# Fitting a minibinder to a TATA-box-binding protein

A phenylalanine on a loop marks this binding site, beside a run of strands lined with valines, threonines and aromatic rings. The target is the TATA-box-binding protein of Candidatus Nitrosotenuis uzonensis, and the binder is a 66-residue helical minibinder. All structures and outcomes here come from a prediction model, and real binding may differ.

Target sequence: MQKIVIDFVNVVATTCLRKQIDLENMATKLPNAELNTSKFPGIILKIKNPRATALIFSSGALICTGTQSVLQARQTTNKVIEMLSNAGYNGSAARIRIENIVVSVNYGRQINLDKCARVLPRCMYEPEQFPAVFYRMGNPIATTLIYKTGKLVCTGLNTEKKIILAITTMERQLLEKQLFV

Starting binder: NEYVFLASLRATMKLAFEINKDSPKAASYVRYAARYLLREAGASGETYKMAEEIFEEVKKEFEASQ

Structure prediction before any mutation:
């Protein structure tokens, strides 16, 4: 059994605050908040420990990005809700959803990309434009970038369990179809 | 939701710059990958515009770190 190191590059979480947000008023009460509606229709709030960014919209939509685990994403989203409450928000929030996880994996072996493009369905490979195969995996449904070096970038999944399934399924396909070099 | 997609796209762009950091074509590679992902998502013209701004921010951050 080969060791596979999964690097969690980004986890995006959302919630919905159940009351609308007065962005101008709220931005004056939050540390490290930016509001410039000519550029972006929400508050951009920078968070530390862990480092993350929260996007807060007048509709009550809240997007937390930049975290590196599902646990961190939930903890950081809850921290933002608490910051809003301390700043005067008096509503509730919906259950936190994990929307997307971006991971990087190195299989440790080179991959024959020309053969990938011939054998795998739903591929695009234009090496003069980009040095990886874009492959849309069907089960689980995910978008992957397959590099000649054996590195894989995977996105479009929202649970760690599905990430592990995608990575192991991809390795099995690469072995069975003799795509490793 | 386009803002969820854009947050994920930013992370993917950063990773693509790092993977291609030794290539003089890194910026064009990352732009190509970003356009592919935008098209796959069925992104609107407004989303394309925001993605271009994100690309420029990520490129600046990458170049400053080199």
């Amino acid at each position: 059994m080969q060791k596979i190191v999964i690097d969690f590059v980004n986890v995006v979480a959302t919630t919905c605050l159940r009351k609308q947000i007065d962005l101008e008023n709220m931005a004056t009460k939050l540390p490290n908040a930016e509001l410039n509606t000519s550029k972006f229709p929400g508050i951009i709030l920078k968070i530390k420990n862990p480092r993350a960014t929260a996007l807060i919209f007048s509709s009550g939509a809240l997007i937390c990005t930049g975290t590196q685990s599902v646990l961190q994403a939930r903890q950081t989203t809850n921290k933002v809700i608490e910051m809003l409450s301390n700043a005067g928000y008096n509503g509730s929030a919906a259950r936190i959803r994990i929307e997307n996880i971006v991971v990087s994996v190195n299989y440790g072996r080179q991959i024959n990309l020309d053969k990938c493009a011939r054998v795998l369905p739903r591929c695009m490979y234009e090496p003069e434009q980009f040095p990886a195969v874009f492959y849309r995996m069907g089960n689980p449904i995910a978008t992957t970038l397959i590099y000649k070096t054996g590195k894989l970038v995977c996105t479009g999944l929202n649970t760690e369990k599905k990430i592990i399934l995608a990575i192991t399924t991809m390795e099995r396909q690469l072995l069975e179809k003799q795509l490793f070099v | 939701n386009e803002y969820v997609f854009l947050a994920s796209l930013r992370a993917t762009m950063k990773l693509a710059f790092e993977i291609n950091k030794d290539s003089p074509k890194a910026a064009s590679y990352v732009r190509y990958a970003a356009r592919y992902l935008l098209r796959e998502a069925g992104a609107s013209g407004e989303t394309y515009k925001m993605a271009e701004e994100i690309f420029e921010e990520v490129k600046k951050e990458f170049e400053a770190s080199q």

The binder's helix 1 lies across the target's strands, while helix 2 meets that loop phenylalanine, F130, and its neighbors. Each mutant is made from the current lead, the best design so far, and compared with it.

## 1. What does L37I do in helix 2?

The mutant scores below the starting design, which remains the current lead. The binder's L37 only grazes the target's T143, and isoleucine keeps no consistent contact, although binder S8 gains packing against target N100. The contacts explain little here. Isoleucine branches close to the backbone and may suit the helix less well.

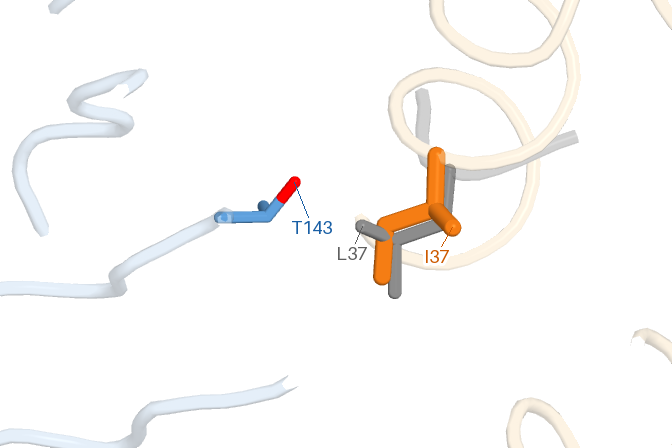
L37I beside target T143, with the old side chain in gray, the new one in orange and the target in blue. In every panel, a dashed line is a polar contact in that particular model; the description keeps to bonds found in a majority of the models.

## 2. How does Y29V fare?

This change is predicted to be severely damaging and is dropped. In helix 2, the binder's Y29 rests against the target loop of Q129, F130 and P131. With valine, the model cannot place the binder reliably. A short, branched side chain probably cannot cover the loop as a broad ring does.

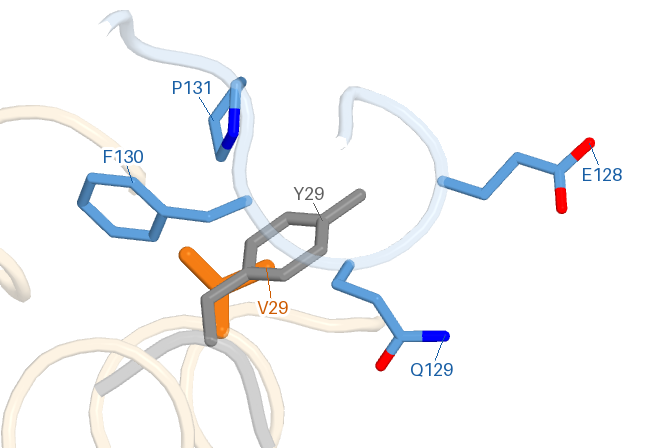
Y29V with target E128, Q129, F130 and P131.

## 3. What happens when Y36K swaps a ring for a charge?

The calculation disfavors it, so tyrosine stays. Y36, on binder helix 2, lies against the target's M124 and F134, whereas the lysine mutant has no dependable docking arrangement. A flexible, charged side chain is plausibly a poor partner for these nonpolar residues.

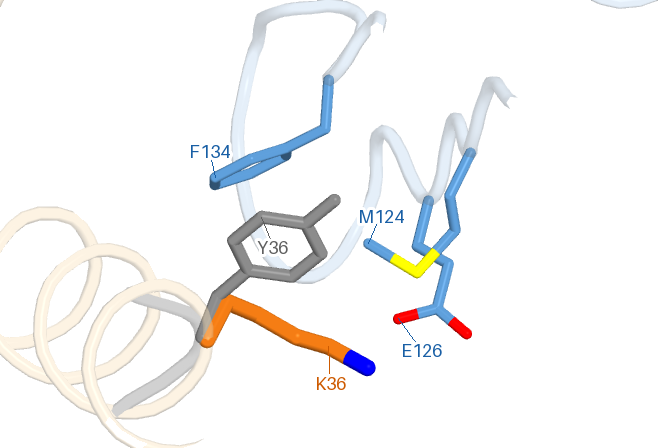
Y36K with target M124, E126 and F134.

## 4. What comes of shortening an acid with E40D?

By the model, this mutant is less likely to bind, and it is set aside. E40, on binder helix 2, forms a salt bridge with target R136 and both packs against and hydrogen-bonds to target T143. Aspartate keeps the charge on a shorter arm and is less suited to helices. Either could matter, but the predicted complex is too uncertain to tell.

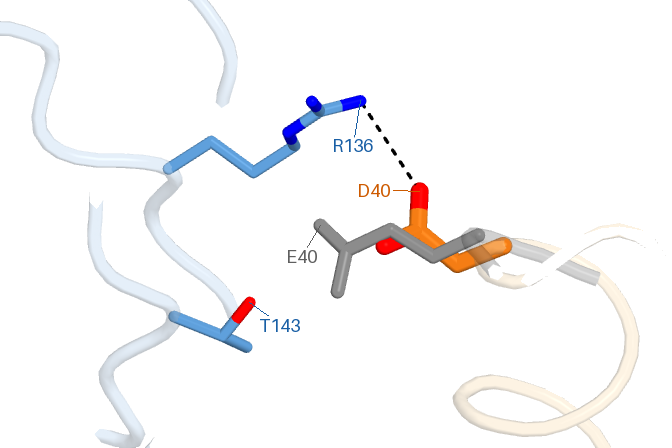
E40D with target R136 and T143.

## 5. What does T12I do in helix 1?

The mutant scores far above the starting design and becomes the current lead. The binder's T12 hardly reaches the target's V102, but isoleucine packs against both V102 and T155 on the target's strands.

Both side chains branch near the backbone, but isoleucine has an ethyl group where threonine has a hydroxyl. The gain probably comes from filling space over the strands with nonpolar surface, which is easier to bury than a hydroxyl that needs a partner.

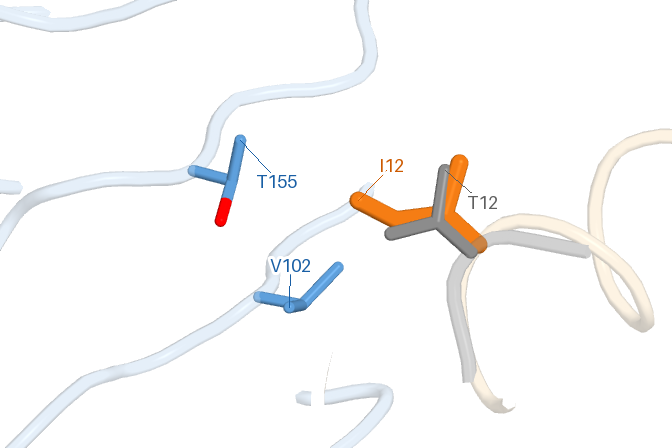
T12I with target V102 and T155.

## 6. What follows when Y32F removes a hydroxyl?

The change is predicted to be advantageous and is carried forward with I12. On binder helix 2, Y32 hydrogen-bonds to the target's E126 and packs against its M124, Q129, F130 and F134. Phenylalanine keeps M124, Q129 and F130, simply leans on E126, and loses F134. Meanwhile, binder L37 picks up target F134, and binder E40 stops packing against target T143.

The hydrogen bond appears dispensable, perhaps because it does not repay the cost of taking its polar groups out of water.

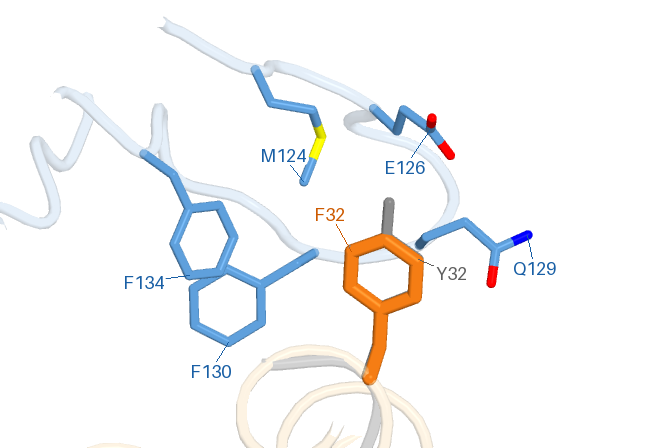
Y32F with target M124, E126, Q129, F130 and F134.

## 7. How does the larger ring of Y3W compare?

It scores below the current lead and is not kept. Near the start of helix 1, the binder's Y3 now touches the target's F40, F57 and I63. Tryptophan keeps these and adds target P41, while binder F32 loses target E126. Wider contact brings no benefit here, possibly because the bulkier ring shifts how the binder sits.

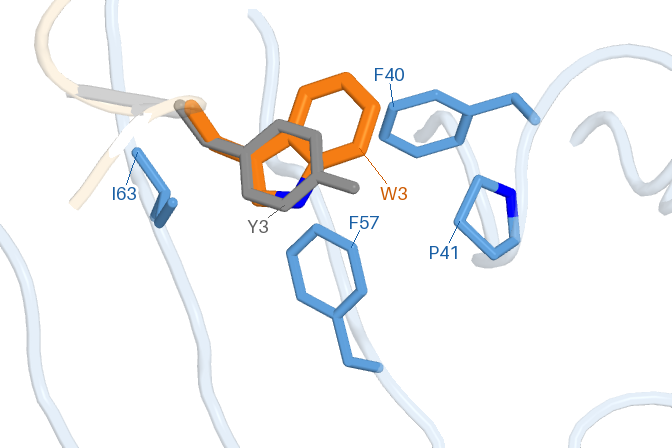
Y3W with target F40, P41, F57 and I63.

## 8. What is the effect of Y36F?

The change is predicted to be tolerated, with no clear gain, so the current lead keeps Y36. Phenylalanine covers the target's M124 and F134 as tyrosine does, though binder E40 loses its hydrogen bond to target T143. Together with Y36K, this suggests that the ring matters more than its hydroxyl.

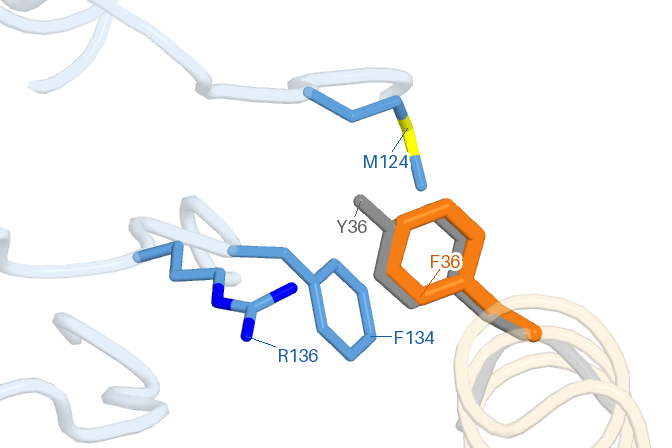
Y36F with target M124, F134 and R136.

## 9. What does N20H do at the end of helix 1?

The calculation favors it, and H20 joins I12 and F32 in the current lead. The binder's N20 only brushes the target's F130 and P131. Histidine settles against target P131 and Y147 and forms a hydrogen bond with Y147. Its ring offers both a flat face and polar nitrogens, a likely reason for the gain.

Elsewhere, binder E40 regains packing against target T143, while the binder's Y3, F32 and L37 lose the target's I63, E126 and F134, respectively.

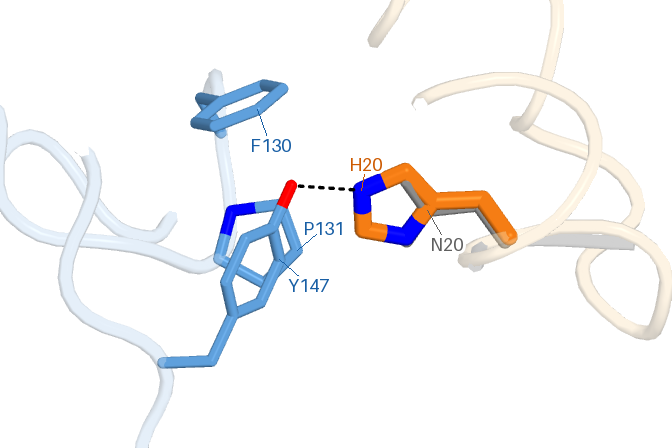
N20H with target F130, P131 and Y147.

## 10. What happens when E40L removes a charge?

The mutant scores about level with the current lead, which retains E40. By now the binder's glutamate packs against target R136 and T143 and hydrogen-bonds to T143, without the initial salt bridge. Leucine keeps only the R136 contact, and binder L37 replaces binder F32 against target F134. The charge at position 40 therefore seems unnecessary in this design.

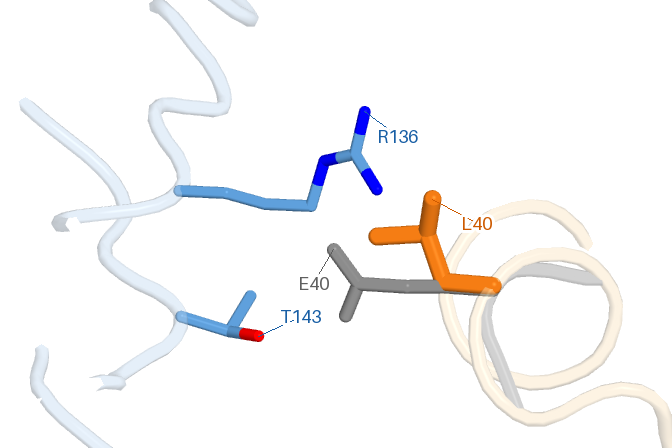
E40L with target R136 and T143.

## 11. How does F32L fare?

Leucine makes the design less likely to bind, by the model, so F32 stays. In the current lead, this binder ring spans the target's M124, Q129, F130 and F134, of which leucine reaches only Q129. Binder L15 also shifts from target V9 to S104. Being nonpolar is apparently not enough at position 32, where the breadth of a ring seems to count.

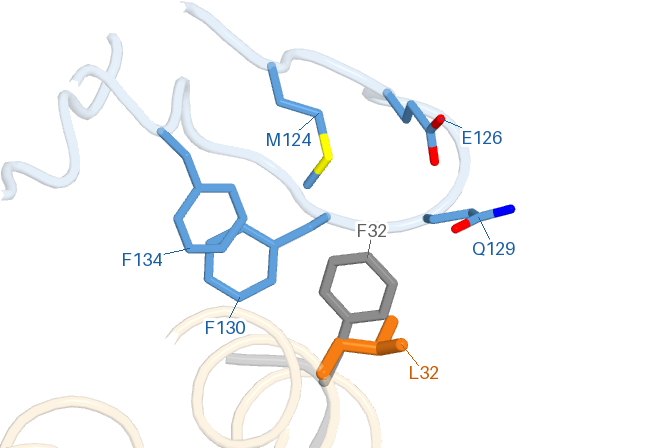
F32L with target M124, E126, Q129, F130 and F134.

## 12. What comes of adding a ring with A33F?

The change is disfavored by the calculation and is dropped. On helix 2, the binder's A33 already meets the target's F130 and F134. Phenylalanine touches both and extends to target L145, while binder V4 loses target V12. Where a methyl group is enough to make contact, a large ring may hold the helix away from the surface.

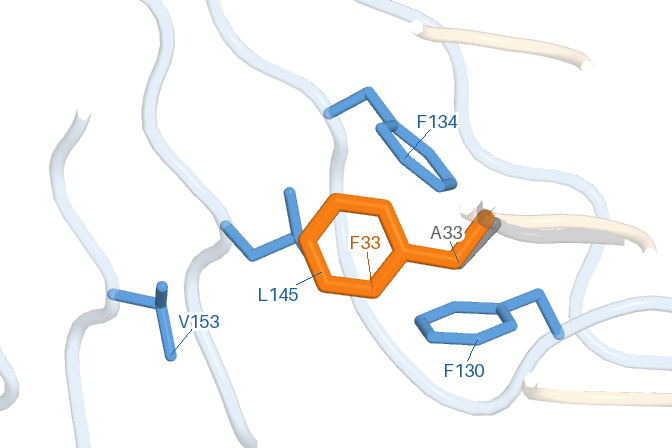
A33F with target F130, F134, L145 and V153.

## 13. What is the effect of E40M?

The model finds this mutant about as likely to bind as the current lead, which is unchanged. Methionine gives up the glutamate's contacts with target R136 and T143 and finds no lasting replacement. Binder L37 gains target F134, and binder L15 loses target V9. Since the glutamate's contacts can go at little cost, the earlier E40D result may reflect aspartate itself, or the different design in which it is made.

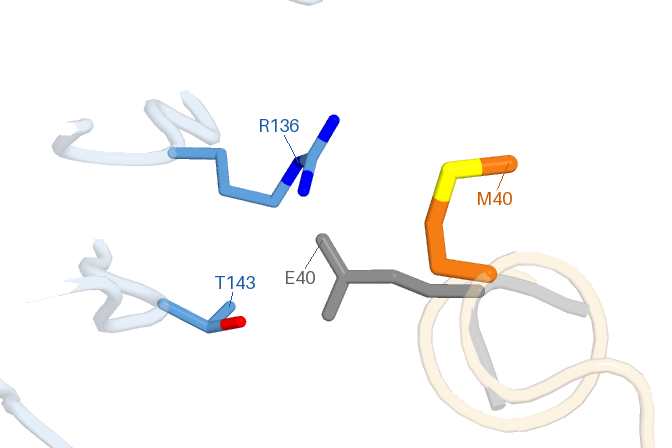
E40M with target R136 and T143.

## 14. What does A11R do in the middle of helix 1?

It is predicted to be damaging, and alanine is retained. Both the binder's A11 and its replacement lie against the target's N10, so the contacts do not explain the result. One possibility is that confining a long, charged side chain carries a cost when it finds no new partner.

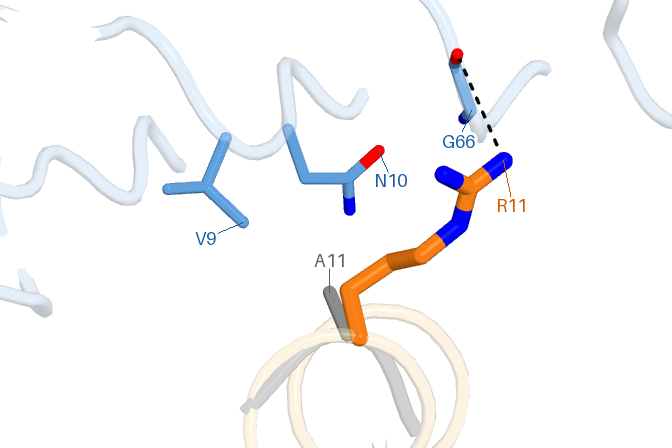
A11R with target V9, N10 and G66.

## 15. How does K25R fare in the loop between helices 1 and 2?

The calculation has no clear preference, so K25 stays. The binder's lysine makes only glancing contact with the target's E128, while arginine hydrogen-bonds to that residue's backbone. A bond between loops may add little because water can satisfy the same groups.

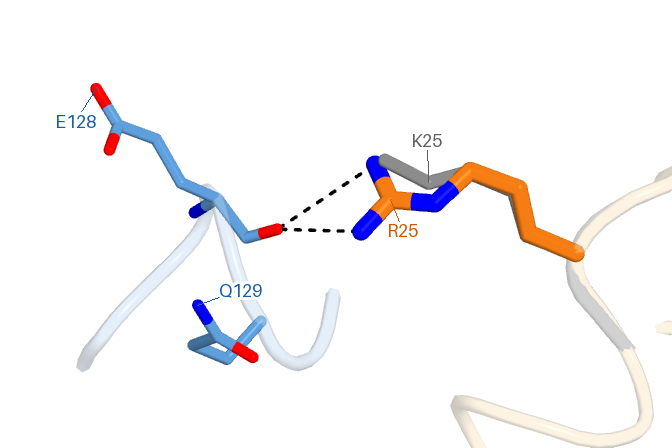
K25R with target E128 and Q129.

## 16. What happens when Y3M trades a ring for a flexible chain?

The mutant scores below the current lead and is set aside. The binder's Y3 rests on the target's F40 and F57. Methionine touches both as well as target I63, and binder M50 also reaches F40. With tryptophan disfavored too, tyrosine's size and flat shape may be the closer match for these target rings.

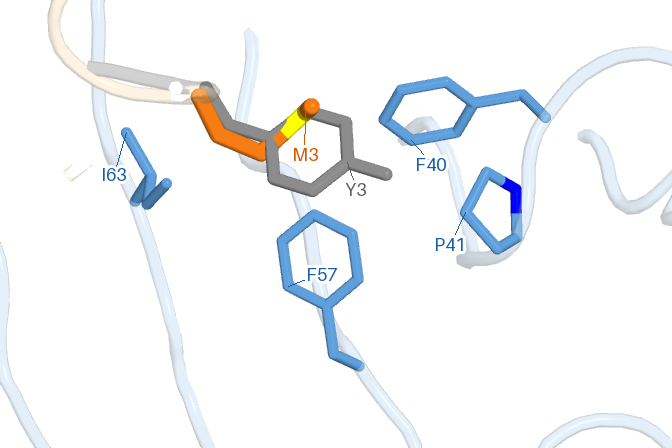
Y3M with target F40, P41, F57 and I63.

## 17. What follows when A7G removes a methyl group?

Binding becomes less likely, by the model, and A7 is kept. This alanine on binder helix 1 sits against the target's T65. Glycine only skims target N10 and T65, although binder Y3 regains target I63. Lost packing and glycine's tendency to loosen helices could both contribute.

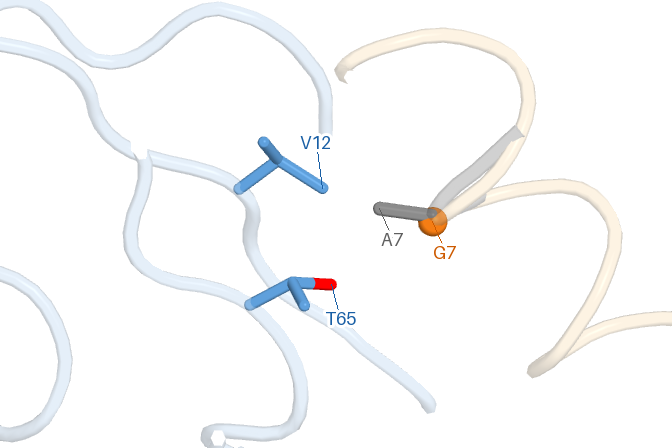
A7G with target V12 and T65.

## 18. How does A33M compare?

The calculation disfavors it, leaving A33 in place. Methionine keeps the binder alanine's contacts with the target's F130 and F134 and adds L145, just as phenylalanine does. A flexible chain and a rigid ring both score below alanine, which points to limited room.

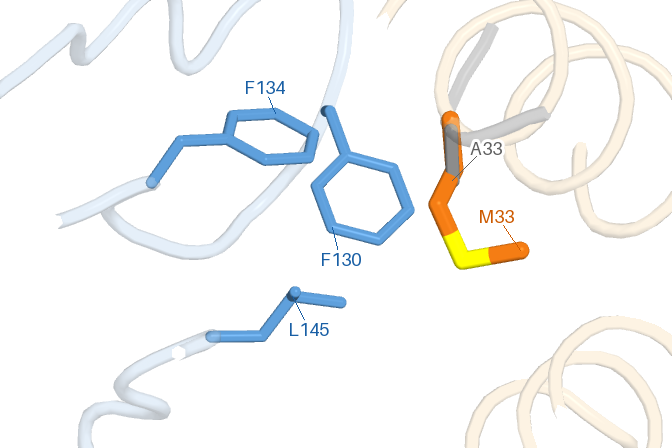
A33M with target F130, F134 and L145.

## The resulting design

The best design overall carries T12I, Y32F and N20H. It scores far above the starting binder, and its interface is predicted with confidence.

Final binder: NEYVFLASLRAIMKLAFEIHKDSPKAASYVRFAARYLLREAGASGETYKMAEEIFEEVKKEFEASQ

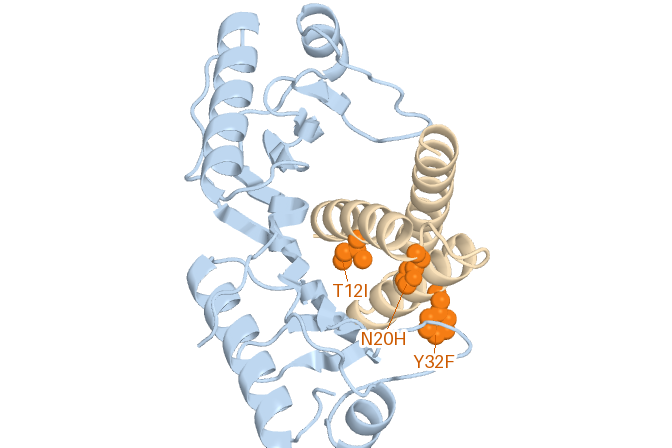
The whole final complex, with the target in pale blue, the binder in pale orange and the side chains that differ from the start as orange spheres.

## What this target wants from a binder

Along helix 1, the predictions favor nonpolar side chains fitted to the target's strands, most clearly isoleucine at binder position 12 against target V102 and T155. They also favor tyrosine at 3 against target F40 and F57, and histidine at 20 against target P131 and Y147. The binder's V4, L15 and I19 add packing, and its S8 hydrogen-bonds to target N100, but alternatives there are untested.

Along helix 2, the predictions favor aromatic rings at binder positions 29, 32 and 36, covering the target's F130 loop, M124 and F134. Phenylalanine is preferred at 32, and either phenylalanine or tyrosine serves at 36. Position 40 accepts glutamate, leucine or methionine, and loop position 25 takes lysine or arginine.

The predictions disfavor stripping out those rings, enlarging the binder's A33, and placing tryptophan or methionine at 3, glycine at 7, arginine at 11, isoleucine at 37 or aspartate at 40. Overall, they favor a side chain that fits the available space over one that merely touches more of the target.